Student: The target is a nicotinamide-nucleotide amidohydrolase family protein from an Actinomycetota bacterium: MTEPSVATALIDSLRQSGLKLAVAESLTGGQVAAAIVDVPGASDVFLGGVVAYATAAKTGMLGLSPALLESRGAVDADVAAEMARSCAERFATSCGVSKDRVLGLSSTGVAGPASQDGKPAGTVYVAACLGESIQVLDFHFEGDRNQVREQATQSALGLAVSLLRQL

The starting binder is a nanobody, numbered sequentially along its chain: EVQLVESGGGLVQPGGSLRLSCVGSGRLSDSYIMGWYRQAPGQEPEFLARIFNNGFTIYADSVKGRFTISRDLAKSTVYLQMDYLKPEDTAVYYCNAQDLRSSGQAWGQGTQVTVSS

Folding the sequences together gives this model.
């Protein structure tokens, strides 16, 4: 038997739980959102996403503190957490859905080949936020730029599925 | 906390094959990203392969085409099939699990693979 994709599992879990999804991406560049919309019926649960690629866009589009970004850089656990939290809140407000029913999901990291913010290529943070619960994972992935981005995408989706199964 | 136990190592001639197994003490399918690493004496650990909880796999260039990572979810087991082995593949092989619910990692104790005539 073939395992369903992590995106399919995520959509099914969200639907069964009465939850919605919003994503905030940096290094993954929209791959998380694309994987989600590849699944038929994603519109039942997926509100949308933001690719906040430039550091300034994290402040402008997601409201992250400029002081946080200056002190920690864009590749940081607290930055990933704030991206997920803000994304969930902003899409909930815009779409008229209770914030407590929107799962926010974020990714930031160094795809490479050069380092960034003092972090080597392959450094990835993913975060999920639901209500007051925020989980952040850090990874150090091997591979070239696209392999790091693919692993980051799969990790973000996997975190979301894992969080929902704890409910 | 998950505990990992590797097996299947041993002595093999060049060109031969081995299949390593890594058995986990808990349920692995939904919560862990699994991988294989190796370390030759005096060397830094080398990443070989990773399998995500949805079955997506990735390989280091040094083993792509010769090594295959796979899993059996019912048995909480991850495998590394190693074909066309070379003396340069001699090392201790380690299984790794990264927890998708925390920042925790688990490592097995290692299994020796020796490729020699």
């Amino acid at each position: 038997m073939t395992e369903p994709s992590v995106a399919t599992a995520l959509i099914d879990s969200l639907r069964q739980s009465g939850l919605k999804l919003a994503v905030a991406e940096s290094l993954t560049g929209g791959q998380v959102a694309a994987a989600i919309v590849d699944v038929p019926g994603a519109s039942d649960v997926f509100l949308g996403g933001v690719v906040a690629y430039a550091t300034a866009a994290k402040t402008g589009m997601l409201g992250l503190s400029p002081a946080l970004l200056e002190s920690r850089g864009a590749v940081d656990a607290d930055v990933a957490a704030e991206m997920a939290r803000s994304c969930a809140e902003r899409f909930a407000t815009s779409c008229g859905v209770s914030k407590d029913r929107v799962l926010g999901l974020s990714s930031t990291g160094v795809a490479g080949p050069a380092s960034q913010d003092g972090k080597p290529a392959g450094t990835v943070y993913v975060a999920a936020c639901l209500g007051e619960s925020i989980q952040v994972l850090d990874f150090h992935f091997e591979g070239d730029r696209n392999q790091v981005r693919e692993q980051a995408t799969q990790s973000a989706l996997g975190l979301a599925v894992s969080l929902l199964r704890q409910l | 906390e998950v505990q990992l136990v590797e097996s299947g190592g041993g002595l093999v001639q060049p060109g031969g094959s081995l299949r390593l197994s890594c058995v986990g003490s808990g349920r692995l399918s939904d919560s862990y990203i699994m991988g294989w690493y190796r370390q030759a004496p005096g060397q830094e650990p080398e990443f070989l392969a990773r399998i995500f909880n949805n079955g997506f796999t990735i390989y280091a260039d040094s083993v792509k085409g010769r090594f295959t990572i796979s899993r059996d979810l019912a048995k909480s087991t991850v495998y590394l099939q190693m074909d066309y082995l070379k003396p340069e593949d001699t090392a201790v092989y380690y299984c790794n699990a990264q927890d998708l619910r925390s920042s925790g990692q688990a490592w097995g104790q290692g299994t020796q693979v020796t490729v020699s005539s």

Tutor: All structures and binding outcomes here are computed predictions, and none has been measured.

Student: What happens to affinity when Q98L is introduced into the binder?

Tutor: Predicted affinity falls. Gln98 in CDR3 rests against Phe139, on a strand of the target. Leucine might seem a natural partner for that ring, but the variant has no reliable pose. Glutamine's polar tip may matter.

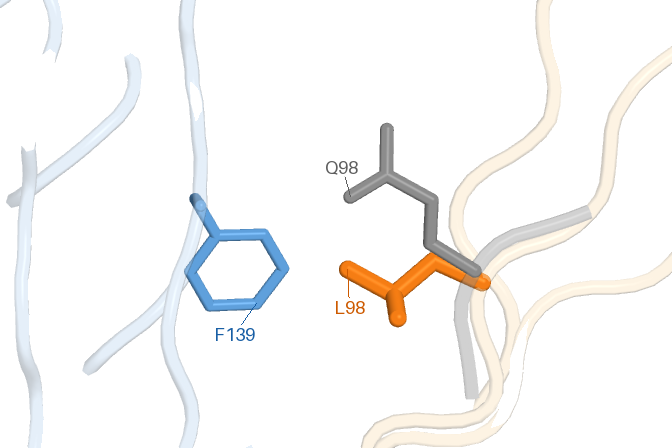
Q98L overlaid on the baseline pose by target Phe139, with the old side chain gray, the new one orange and target residues blue. Each close-up shows one of several predicted models, with close polar atoms joined by dashes; the text counts only contacts that most of the models share.

Student: Verdict on G55N?

Tutor: Detrimental, by prediction. Gly55 in CDR2 makes no consistent contact with the target, yet asparagine leaves the binding pose uncertain. Contacts don't explain this; the loop may need glycine's backbone freedom.

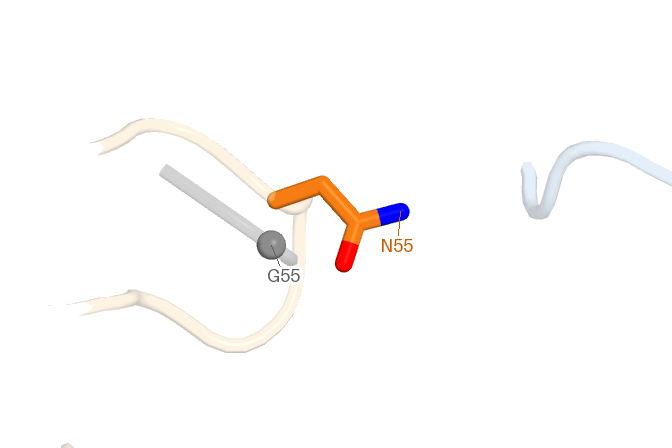
G55N, with no target residue near enough to draw.

Student: What would you expect R101S to do to binding?

Tutor: Probably weaken it. Arg101 in CDR3 lies against the target's helical Gln166, and with serine the model cannot place the binder confidently. The short side chain may lack the necessary reach.

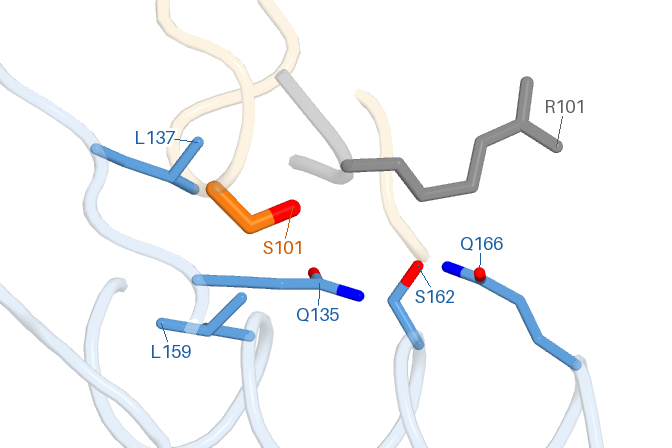
R101S overlaid on the baseline pose, near target Gln135, Leu137 and Gln166.

Student: Would I58N bind any differently from the baseline?

Tutor: Yes, more weakly in the model. Ile58 in CDR2 sits against Gln147 and Gln151 on a target helix, while asparagine yields no dependable pose. Even polar residues have nonpolar stems, which isoleucine probably covers better.

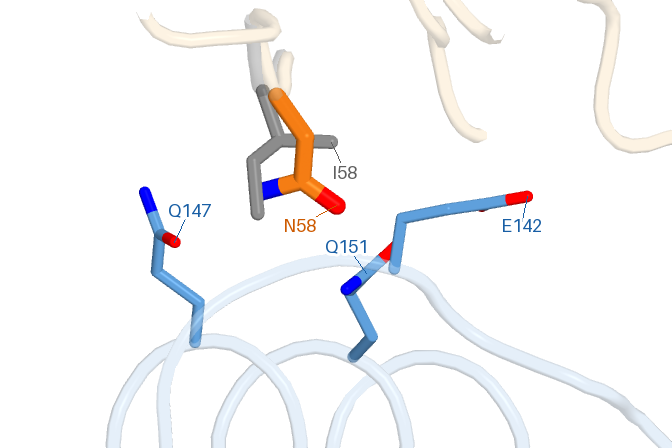
I58N overlaid on the baseline pose, near target Gln147 and Gln151.

Student: Is N54Y predicted to strengthen or weaken binding?

Tutor: To strengthen it greatly. Asn54 in CDR2 touches the target's Val6 and hydrogen-bonds to Gln154. Tyrosine gives up that bond but spreads across Pro4, Ser5, Val6, Ala9 and Val161, and hydrogen-bonds to Arg165. Its ring seems to suit this largely nonpolar patch, with the hydroxyl offering a polar anchor. This variant becomes the baseline.

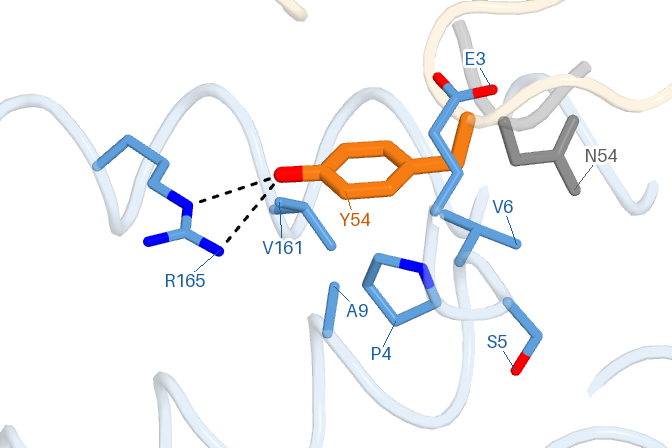
N54Y among target Pro4, Ser5, Val6, Ala9, Val161 and Arg165.

Student: What is the expected effect of F56Y?

Tutor: Essentially none is expected. At this CDR2 position, either ring lies against the target's helical Glu150 and Gln154. The added hydroxyl finds no new partner, and Phe56 stays.

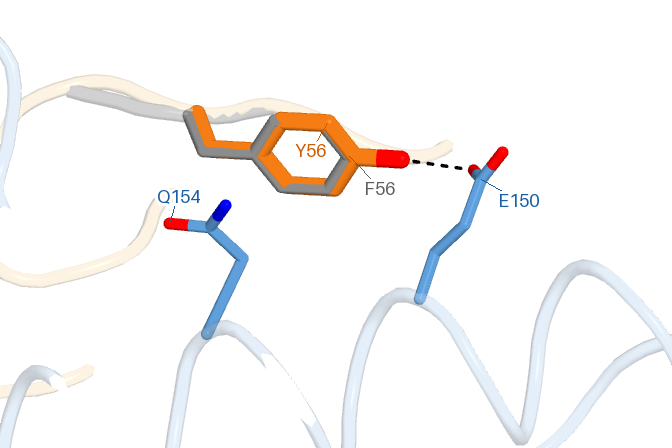
F56Y beside target Glu150 and Gln154.

Student: How does affinity respond to S103R?

Tutor: It is predicted to fall. Ser103 in CDR3 only grazes the target strand at Val136, Leu137 and Asp138. Arginine forms a salt bridge with Asp138, but that apparently fails to repay the cost of accommodating a long, flexible side chain.

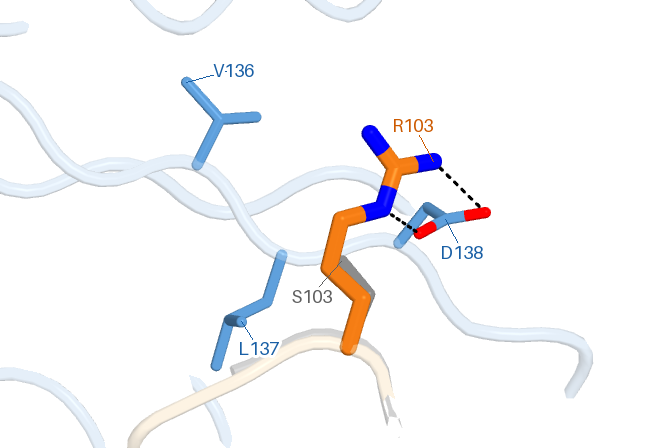
S103R beside target Val136, Leu137 and Asp138.

Student: Your verdict on F56N?

Tutor: Strongly detrimental in the prediction. The ring that covers the target's Glu150 and Gln154 is gone, and no trustworthy pose emerges. Since tyrosine is tolerated, a broad aromatic face is probably what this position needs.

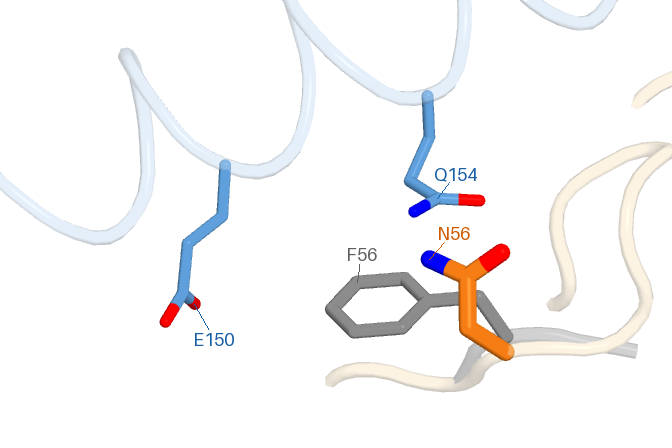
F56N overlaid on the baseline pose, near target Glu150 and Gln154.

Student: What might S103F do to binding strength?

Tutor: Probably weaken it a great deal. Where serine just skims the target strand, phenylalanine presses on Asp138, and the binder's Phe52 loses contact with target Ser155. A bulky nonpolar ring is a poor partner for a carboxylate and may nudge the binder out of place.

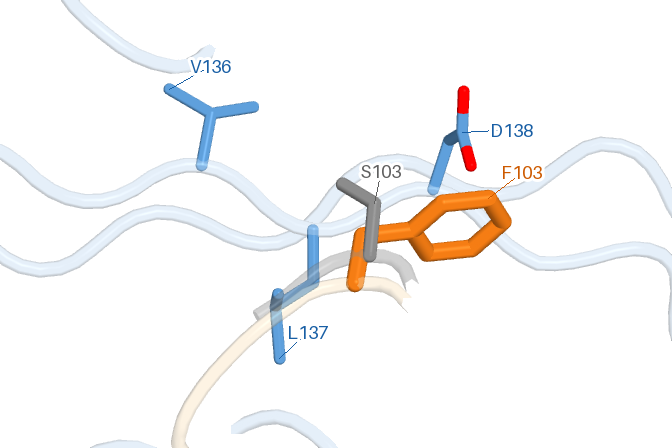
S103F beside target Val136, Leu137 and Asp138.

Student: Would S102A change how tightly the binder holds?

Tutor: No, predicted binding is essentially the same. Serine and alanine at this CDR3 position both merely brush the target's Gln135 and Leu137, so the hydroxyl seems dispensable. The baseline keeps Ser102.

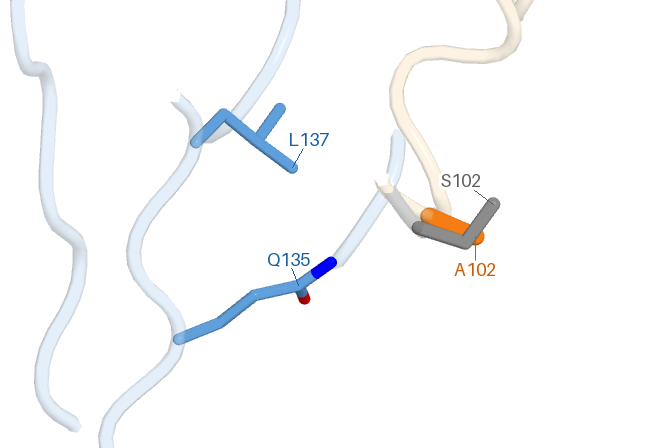
S102A near target Gln135 and Leu137.

Student: Is Y54W predicted to strengthen or weaken binding?

Tutor: To weaken it greatly. Tryptophan retains the target's Val6 and Val161, leans on Ser162 and Arg165, and hydrogen-bonds to Ser162 and the Gly158 backbone. However, it loses Pro4, Ser5, Ala9 and the hydrogen bond to Arg165, and the binder adopts a different pose. The larger ring probably cannot fit where tyrosine does.

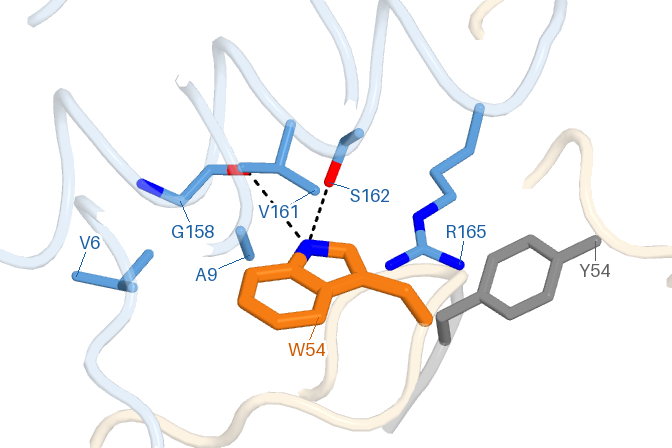
Y54W with the old binder overlaid on the new pose, near target Val6, Gly158, Val161, Ser162 and Arg165.

Student: What effect is expected from Q98R?

Tutor: It is expected to diminish binding sharply. Glutamine lies against the target's Phe139, whereas arginine leaves no convincing pose. With leucine also faring poorly, this spot seems to prefer a neutral, polar side chain of moderate length.

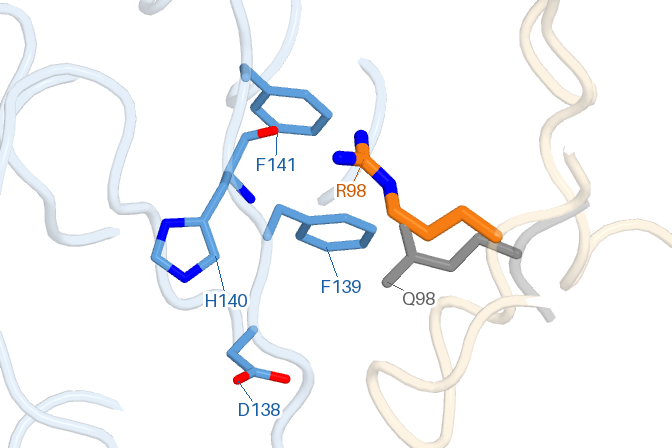
Q98R overlaid on the baseline pose, near target Asp138, Phe139, His140 and Phe141.

Student: What happens to affinity with S102F?

Tutor: Predicted affinity holds steady. Like serine, the ring hardly meets the target's Gln135 and Leu137. The binder's neighboring Ser103 gains a hydrogen bond to target Asp138, without a net benefit. Position 102 seems peripheral, tolerating small and large residues alike, and serine stays.

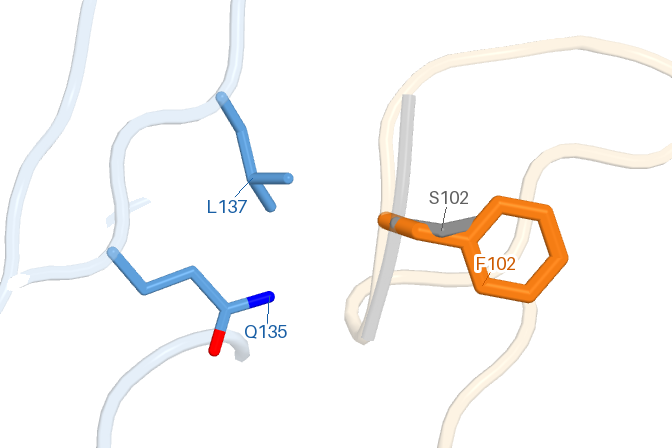
S102F near target Gln135 and Leu137.

Student: And the verdict on S103L?

Tutor: Predicted to be detrimental. Leucine turns serine's glancing contact into packing against the target's Leu137, a reasonable nonpolar match. Yet arginine, phenylalanine and leucine all do worse than serine, suggesting that there is little room beside this strand.

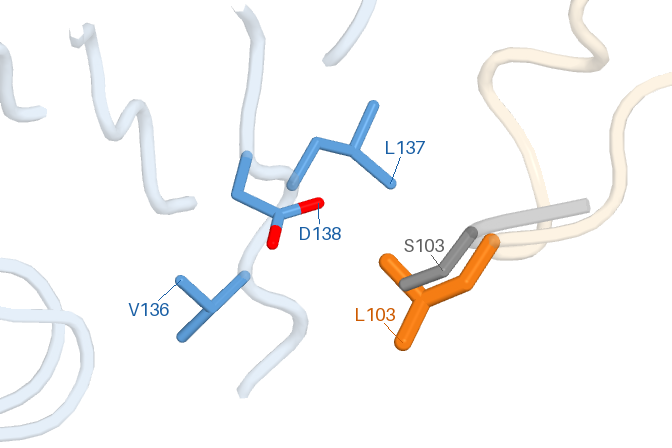
S103L beside target Val136, Leu137 and Asp138.

Student: What would you expect N53M to do to binding?

Tutor: Probably strengthen it. Asn53 in CDR2 scarcely reaches the target's Gly158, while methionine settles against Val6, Gly158 and Val161. Its flexible, nonpolar chain plausibly fills the space between these helical residues. Elsewhere, the binder's Ser103 gains hydrogen bonds to the backbone and side chain of Asp138. Its Phe52, Tyr54 and Leu100 lose contact with target Ser155, Val161 and Leu137, respectively, so the gain may reflect a wider adjustment. The mutation is kept.

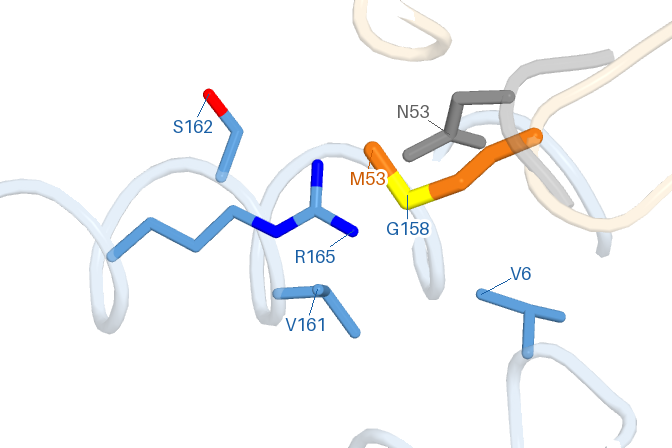
N53M among target Val6, Gly158, Val161, Ser162 and Arg165.

Student: Which design is best overall?

Tutor: The one carrying N54Y and N53M, which has a confidently modelled interface and is predicted to bind far better than the start: EVQLVESGGGLVQPGGSLRLSCVGSGRLSDSYIMGWYRQAPGQEPEFLARIFMYGFTIYADSVKGRFTISRDLAKSTVYLQMDYLKPEDTAVYYCNAQDLRSSGQAWGQGTQVTVSS

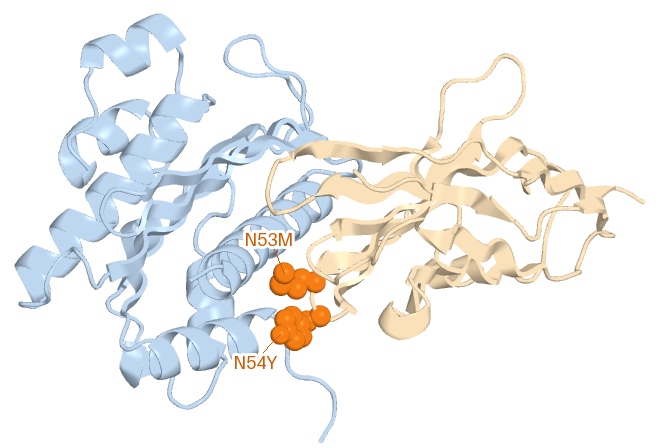
The final complex, with the target pale blue, the binder pale orange and the mutated side chains as orange spheres.

Student: So what does this target want from a binder?

Tutor: The predictions favor nonpolar coverage of the patch around the target's Val6, using methionine at binder position 53 and tyrosine at 54, which also hydrogen-bonds to Arg165. They favor an aromatic ring at 56 and isoleucine at 58 along the helix from Gln147 to Gln154, with glycine kept at 55. In CDR3, they prefer glutamine at 98 against Phe139, arginine over serine at 101, and a small serine at 103 beside Asp138, while 102 is permissive.

Other modelled contacts go untested by mutation. The binder's Asp30 and Arg50 form salt bridges with target Arg165 and Glu142, Tyr37 and Phe47 also meet Glu142, and Ile33 and Phe52 cover Phe139 and Phe141, respectively.

The predictions argue against tryptophan at binder position 54, asparagine at 55, 56 or 58, leucine or arginine at 98, and bulk at 103, even when it adds a salt bridge or nonpolar contact.